Engineer: The target is the archaeal UPF0248 protein AKJ54_00065: MGPKDVLDKLKWHPDYEIDKAKVKIVHRGKTKSQRTIRGENILELGSGFMKIRRGNKTVKIPYHRVLKIENSKGVIWRKES

The starting antibody Fv is: VH: QVQLQESGPGLVKPSETLSLTCTVSGFSSGPNIIHWVRQAPGKGLEWLGVINTLGIARYNTPFTSRLTISVDTSKNQFSLKLSSVTAADTAVYYCAREDLRYFDHWGQGTLVTVSS VL: EIVLTQSPDFQSVTPKEKVTITCRASQSVGAALHWYQQKPDQSPKLLIKHIDILASGIPSRFSGSGSGTDFTLTINSLEAEDAATYYCQQTRQWPLTFGQGTKLEIK

Predicted structure:
Amino acid sequence: MGPKDVLDKLKWHPDYEIDKAKVKIVHRGKTKSQRTIRGENILELGSGFMKIRRGNKTVKIPYHRVLKIENSKGVIWRKES
Amino acid sequence: QVQLQESGPGLVKPSETLSLTCTVSGFSSGPNIIHWVRQAPGKGLEWLGVINTLGIARYNTPFTSRLTISVDTSKNQFSLKLSSVTAADTAVYYCAREDLRYFDHWGQGTLVTVSS
Amino acid sequence: EIVLTQSPDFQSVTPKEKVTITCRASQSVGAALHWYQQKPDQSPKLLIKHIDILASGIPSRFSGSGSGTDFTLTINSLEAEDAATYYCQQTRQWPLTFGQGTKLEIK
């Protein structure tokens, strides 16, 4: 089960459980940084990437950059090393 | 591509139950989230409720006592039943599929007239 | 309940002109604001999602903007085929609501 499948499951909930999720990604750059995306900023779940709003911009994030997905209950998906 | 088709009787008598089916066909990348929306002649759009393929439903407040939305997952069919109808329930009824908060596909709509 | 108020209710416009339709929400809807086009005797069609993202197949003359409570749909050079009723929709909170609609006619 990949990160898209987990996010799709959350978006199917009528109470919009996807808005309660936090998605940690690898940030492109030399400094090996990580970013957390709030689920409420996910605008589209595409086949190979998701679109998110970041500030005033829309950005595409490939699913392979997702490290972890969590909600109020804890970690619900984690990339295997 | 996903296609939605509403079906059901076009004429319903007052006090009876309006019953509609939305059949979802074509390519789907996952389970469907189906909304029902109606539009009285010459009027705007009114959201009625939503259901997912697990059968979890939510209804607009004025309809909670009269409206039932259900799913038959084996046939990819979503049903609407509205009891105790009056002339005020005359409208075009649409089903629509949600993808991440917006309705990306709509059925063609079916007019239901409530008349004696 | 979040009330969406569109302006104007009706507008008669000359082809090739710029058209602006506004949608005001009674409280913040974040980015959960979408626009639909409904031509006569047709079902609604998604036009713009999440404020400013054009739906697939929608001409670039359509654009959206806004934030929070104030949103705008713009048609930069009106075509005759754009005669329709336009609805904004919020999906921030239940119940989902639509604006009352803006009817656009061609002069």

With each chain numbered sequentially, where do they meet?

Analyst: All structures and binding effects here are model predictions, so experiments might show something different. The heavy-chain loops cover the target's K11 to D19 stretch and reach I42, L43 and E44. Light-chain residues meet target P14, Y16, L43 and E44.

Engineer: Heavy-chain R58 and light-chain K49 form salt bridges with target D15 and E44, respectively. After heavy-chain R58Y + light-chain K49Y, does binding go down?

Analyst: Yes, predicted binding goes down. No reliable pose emerges, so losing the charge pairs is only a plausible cause.

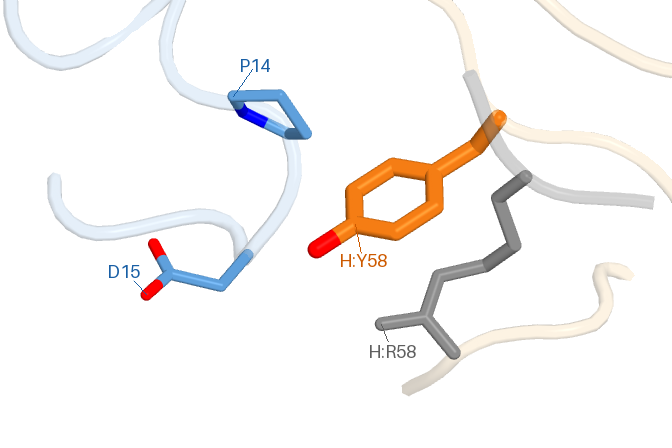
Heavy-chain R58Y near target P14 and D15, with the old side chain gray, the new one orange and target residues blue. In every panel, a dashed line is a polar contact in that particular model; some don't hold up in repeat predictions, and the text doesn't count them.

Engineer: Heavy-chain R101 rests against target Y16 and pairs with D19. How would R101M change the interaction?

Analyst: It would weaken it greatly, by prediction. The pose is uncertain, but methionine's inability to form a salt bridge probably matters.

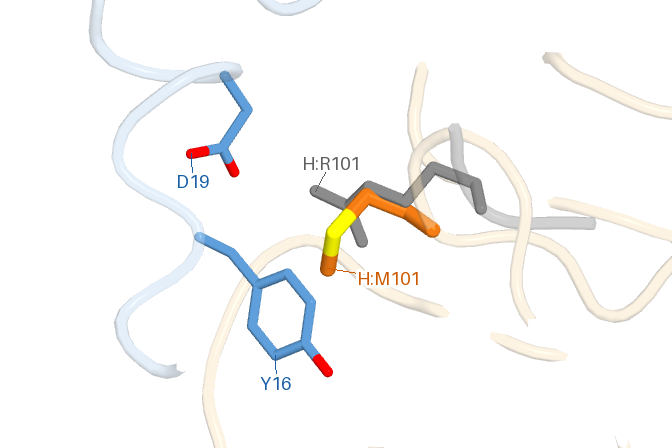
Heavy-chain R101M near target Y16 and D19.

Engineer: Heavy-chain E98 only grazes target Y16. Suppose E98R were introduced. What would happen?

Analyst: Predicted binding would improve greatly, and this mutant becomes the parent sequence. The arginine lies against target P14 and Y16, hydrogen-bonding to Y16 and the backbone of K11, H13 and P14. It probably suits this spot because it can donate hydrogen bonds to backbone carbonyls, which glutamate cannot. Heavy-chain R101 also gains contacts, though some others around target I42 to E44 are lost.

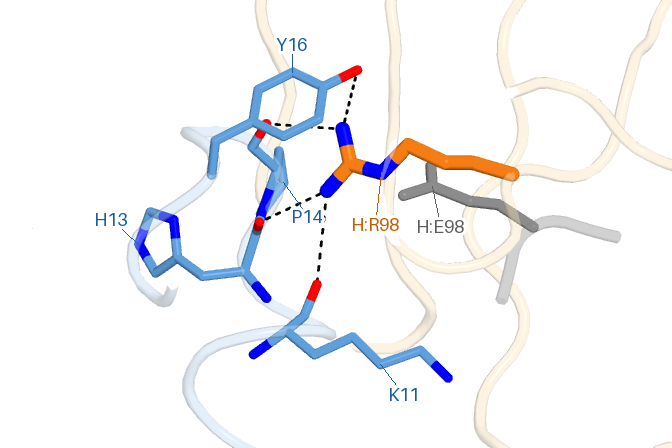
Heavy-chain E98R with target K11, H13, P14 and Y16.

Engineer: Heavy-chain R101 now engages target Y16, D19, G39, E40 and I42, while light-chain H50 meets L43 and R53. Does heavy-chain R101I + light-chain H50Y bind more tightly than the parent sequence?

Analyst: No, modelled binding is far weaker, with no dependable pose. Isoleucine cannot reproduce arginine's polar contacts, a likely cause, though the tyrosine may contribute.

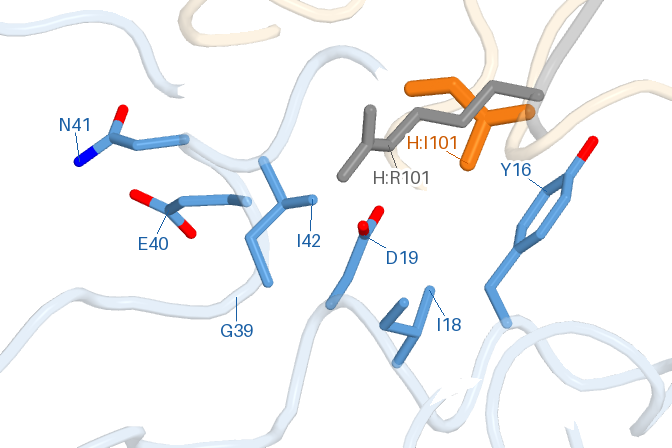
Heavy-chain R101I with target Y16, D19 and G39 to I42.

Engineer: Heavy-chain V50 sits against target P14. Before I order V50Y, does it hurt binding?

Analyst: Yes, predicted binding suffers. The tyrosine keeps that contact and hydrogen-bonds to target P14 and D15, but light-chain W94 loses P14 and heavy-chain R101 loses its packing against E40. The bulky ring may disturb its neighbours.

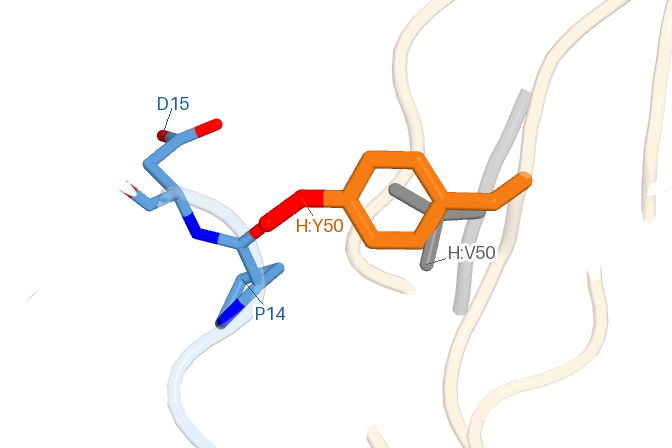
Heavy-chain V50Y beside target P14 and D15.

Engineer: Heavy-chain P31 touches target W12, and heavy-chain L100 touches K11, I18 and L43. Does binding drop after P31N+L100I?

Analyst: No, it is predicted to rise instead, and both replacements join the parent sequence. The asparagine keeps target W12, which heavy-chain R97 now meets too. The isoleucine adds target I42, while light-chain I53 loses L43. Isoleucine's branching may fit this hydrophobic patch better, but neither replacement is tested alone.

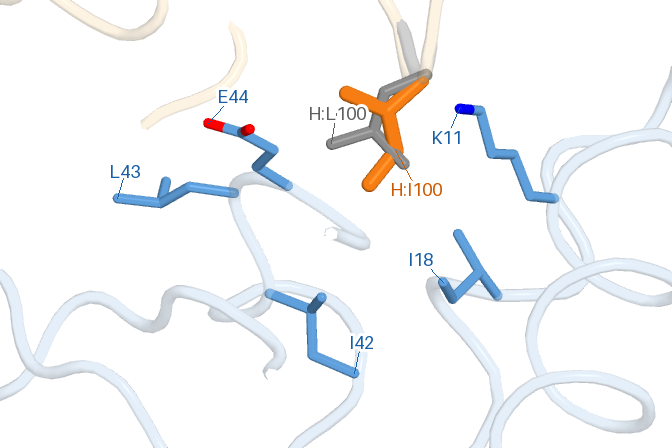
Heavy-chain L100I among target K11, I18, I42, L43 and E44.

Engineer: Heavy-chain N52 hydrogen-bonds to the target's W12 backbone and touches P14. Heavy-chain R101 holds Y16, D19, G39 and I42. How would N52L+R101N change the interaction?

Analyst: It would weaken it sharply in the model, leaving no trustworthy pose. Leucine lacks a polar group, and asparagine lacks arginine's reach and charge, so both could contribute.

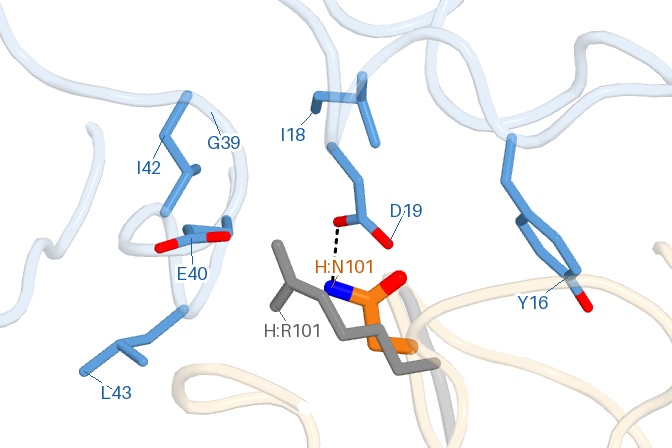
Heavy-chain R101N with target Y16, D19, G39 and I42.

Engineer: Suppose heavy-chain N52Y+I100E were introduced, where the asparagine meets target W12 and P14 and the isoleucine meets K11, I18, I42 and L43. What would happen?

Analyst: Computed binding would weaken greatly. The tyrosine keeps target P14 but loses the W12 hydrogen bond. The glutamate forms a salt bridge with K11 and gives up I18, I42 and L43. That charge pair probably cannot repay the lost hydrophobic packing and hydrogen bond.

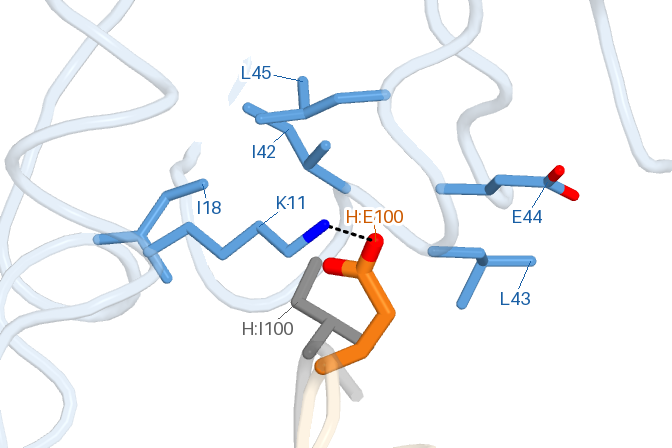
Heavy-chain I100E near target K11, I18 and I42 to L45.

Engineer: Light-chain D52 pairs with target R53, as heavy-chain R101 does with D19. Does heavy-chain R101N + light-chain D52W bind more tightly than the parent sequence?

Analyst: No, predicted binding is weaker. The asparagine keeps target Y16 and hydrogen-bonds to D19, but misses the G39 and I42 backbone. The tryptophan lies against target N56, K57 and T58. Both salt bridges disappear, which likely outweighs the new packing.

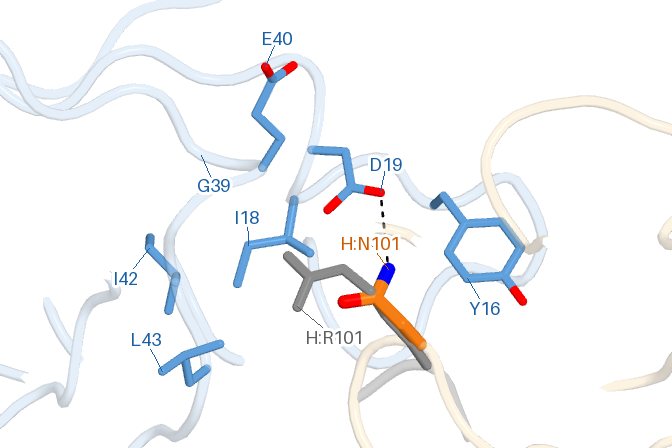
Heavy-chain R101N beside target Y16, D19, G39 and I42.

Engineer: Light-chain A31 just brushes target R53, and light-chain W94 covers P14, D15 and Y16. Before A31I+W94L goes on the order sheet, does it hurt?

Analyst: No, it actually helps predicted binding, and both replacements enter the parent sequence. The isoleucine packs against target N41 and R53, while the leucine keeps only Y16. Among other shifts, heavy-chain I33 gains target P14 and heavy-chain R101 bonds to the E40 backbone. Filling space beside N41 may help, though the credit cannot be divided.

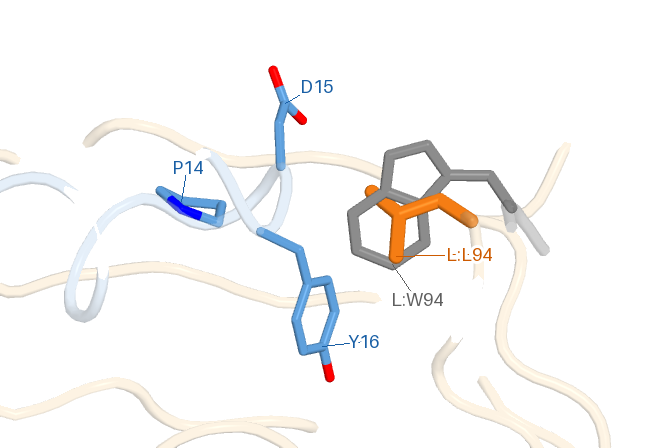
Light-chain W94L with target P14, D15 and Y16.

Engineer: Heavy-chain N52 still bonds to the target's W12 backbone and touches P14. Does binding go down after N52S?

Analyst: No, it stays about level in the prediction. Serine keeps P14 without the hydrogen bond, and heavy-chain I33 gains target H13. That bond seems dispensable, at least with a small side chain here. The parent sequence keeps asparagine.

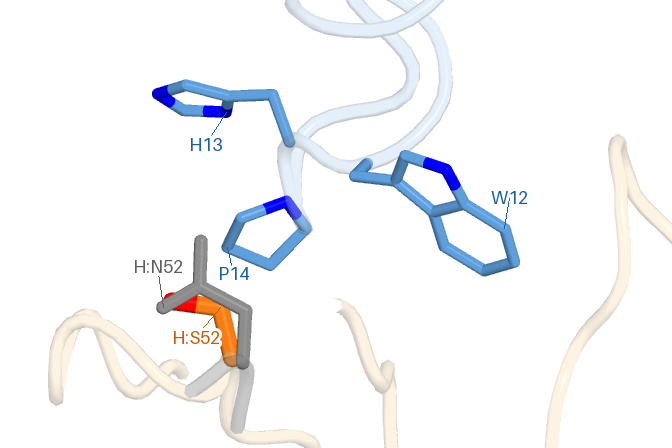
Heavy-chain N52S beside target W12, H13 and P14.

Engineer: Heavy-chain V50 touches target P14, and heavy-chain R101 links Y16 and D19 to the G39, E40 and I42 backbone. How would V50I+R101Y change things?

Analyst: It would weaken the modelled interaction. The isoleucine keeps target P14, though heavy-chain I33 loses it. The tyrosine preserves much of arginine's network, but drops E40 and offers D19 only a hydrogen bond. The missing charge is a likely cause, with crowding by isoleucine also possible.

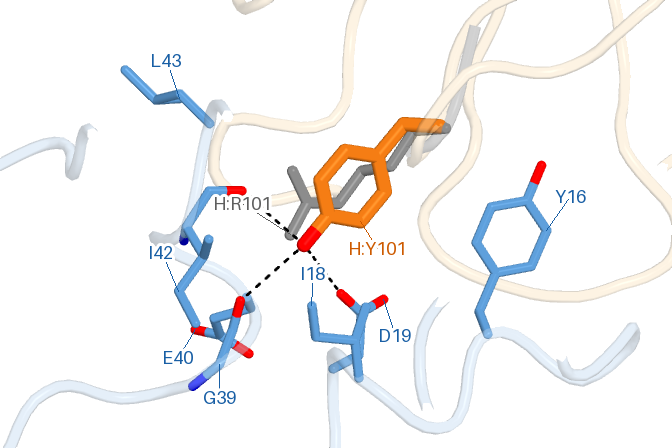
Heavy-chain R101Y with target Y16, I18, D19, G39 and I42.

Engineer: Heavy-chain R58 pairs with target D15, and light-chain T91 touches Y16. Suppose heavy-chain R58H + light-chain T91Q were introduced. What then?

Analyst: Little change is predicted, and the parent sequence stays. The histidine packs against target P14 and D15 and hydrogen-bonds to D15, while the glutamine adds a hydrogen bond to Y16. These gains may offset losing the salt bridge and some hydrogen bonding from heavy-chain R98 and R101.

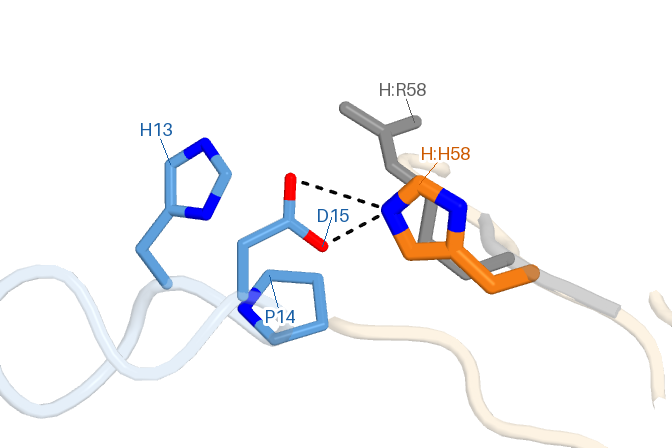
Heavy-chain R58H near target H13, P14 and D15.

Engineer: Light-chain L94 leans on target Y16. Does the L94I mutant bind more tightly than the parent sequence?

Analyst: No, computed binding is essentially unchanged, so leucine stays. Isoleucine only skims target P14, D15 and Y16, suggesting that close packing from this position matters little.

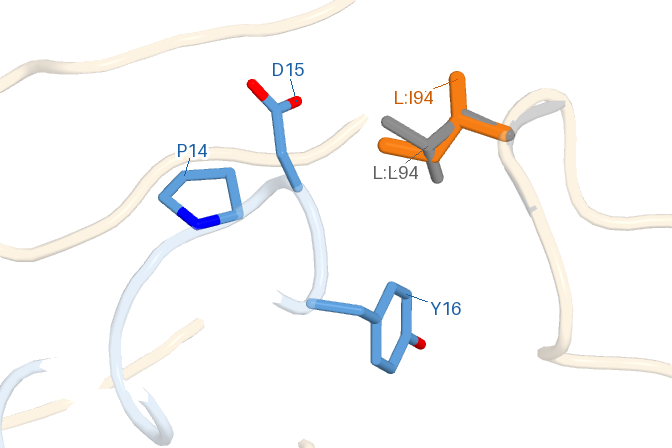
Light-chain L94I near target P14, D15 and Y16.

Engineer: Light-chain R92 forms a salt bridge with target E40, and heavy-chain R101 spans Y16, D19, G39, E40 and I42. Before I order heavy-chain R101G + light-chain R92L, does it hurt?

Analyst: Yes, binding is expected to suffer. Glycine retains only its backbone hydrogen bond to target Y16, and leucine scarcely reaches D19. Heavy-chain I100 also loses target I18. Removing both positive charges from this acidic area is the probable cost.

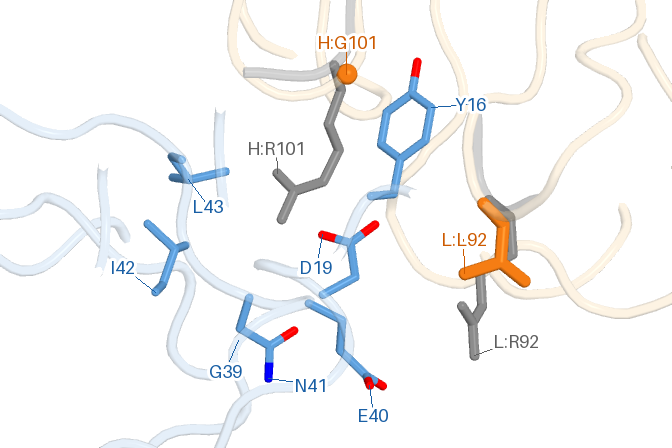
Heavy-chain R101G + light-chain R92L with target Y16, D19 and G39 to L43.

Engineer: Heavy-chain R97 now hardly meets target W12, and light-chain L96 rests on Y16. After heavy-chain R97Y + light-chain L96F, does binding fall?

Analyst: Yes, it falls in the model. The tyrosine finds no lasting contact, and the phenylalanine stays on target Y16. Heavy-chain R98 loses its bond to target H13, heavy-chain I100 loses I18, and light-chain L94 loses Y16. Either ring may be displacing neighbouring loops.

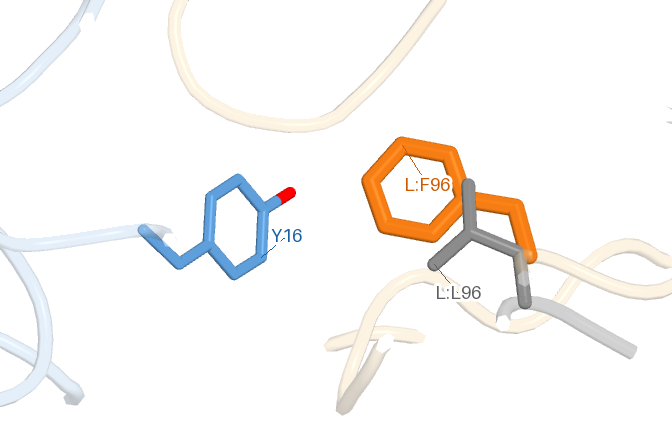
Light-chain L96F against target Y16.

Engineer: Heavy-chain N32 grazes target W12, and light-chain I53 is back against L43. How would heavy-chain N32R + light-chain I53Q change the interaction?

Analyst: The prediction is little change, and neither is kept. The arginine packs against target W12, while the glutamine leaves L43 and only brushes K51, R53 and T58. Gain and loss may cancel.

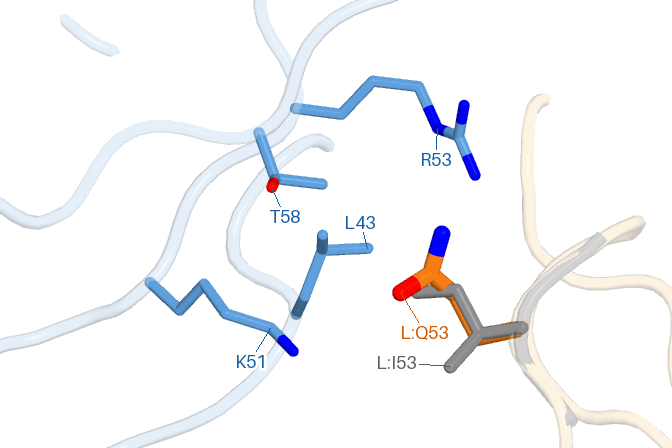
Light-chain I53Q near target L43, K51, R53 and T58.

Engineer: Light-chain D52 has its salt bridge with target R53. Suppose D52E were introduced. What would happen to binding?

Analyst: Probably very little, according to the model. Glutamate makes the same salt bridge, so its extra length appears tolerated. The parent sequence keeps aspartate.

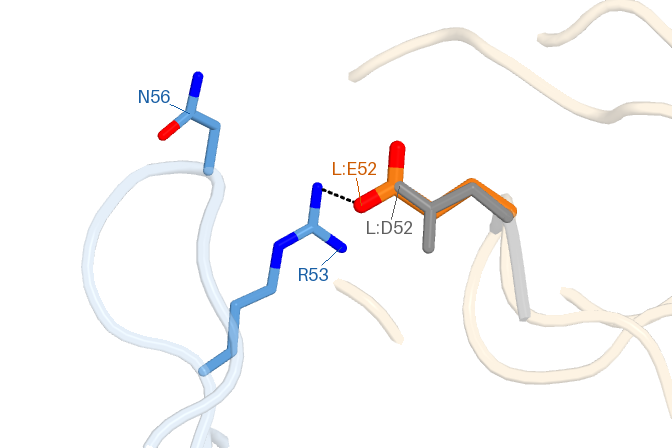
Light-chain D52E beside target R53 and N56.

Engineer: Which mutant ranks best overall?

Analyst: The one carrying heavy-chain P31N+E98R+L100I and light-chain A31I+W94L. It is predicted to bind far better than the start, with a confidently modelled interface. Its sequence is: VH: QVQLQESGPGLVKPSETLSLTCTVSGFSSGNNIIHWVRQAPGKGLEWLGVINTLGIARYNTPFTSRLTISVDTSKNQFSLKLSSVTAADTAVYYCARRDIRYFDHWGQGTLVTVSS VL: EIVLTQSPDFQSVTPKEKVTITCRASQSVGIALHWYQQKPDQSPKLLIKHIDILASGIPSRFSGSGSGTDFTLTINSLEAEDAATYYCQQTRQLPLTFGQGTKLEIK

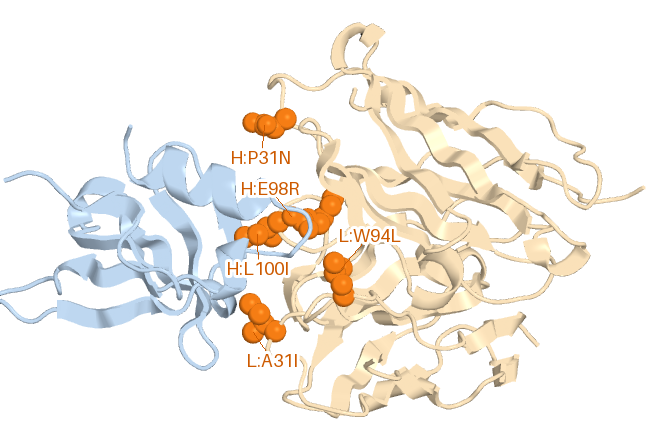
The whole final complex, with the target pale blue, the binder pale orange and side chains that differ from the start as orange spheres.

Engineer: What does this target want from a binder?

Analyst: The predictions favor an interface built around heavy-chain CDR-H3. Arginine at 98 hydrogen-bonds to the target's K11 and H13 backbone and gives the one large gain traceable to a single replacement. Heavy-chain D99 pairs with target K11, and a branched hydrophobic residue at heavy-chain 100 covers I18, I42 and L43. Heavy-chain 101 favors arginine, which pairs with target D19 and reaches the backbone around G39. Every mutant replacing it fares worse, although only R101M isolates the position.

Around that core, the favored design has modest aliphatic side chains: heavy-chain I33, V50 and I56 on target P14, light-chain L94 and L96 on Y16, and light-chain I31 on N41 and R53. Heavy-chain R58, light-chain R92 and light-chain D52 complement target D15, E40 and R53, respectively. There is room for conservative changes such as heavy-chain N52S, light-chain L94I or light-chain D52E.

The predictions argue against tyrosine at heavy-chain 50. Less directly, since the evidence comes from paired replacements, they also discourage an acid at heavy-chain 100, new rings at heavy-chain 97 and light-chain 96, and trading salt bridges for uncharged bulk.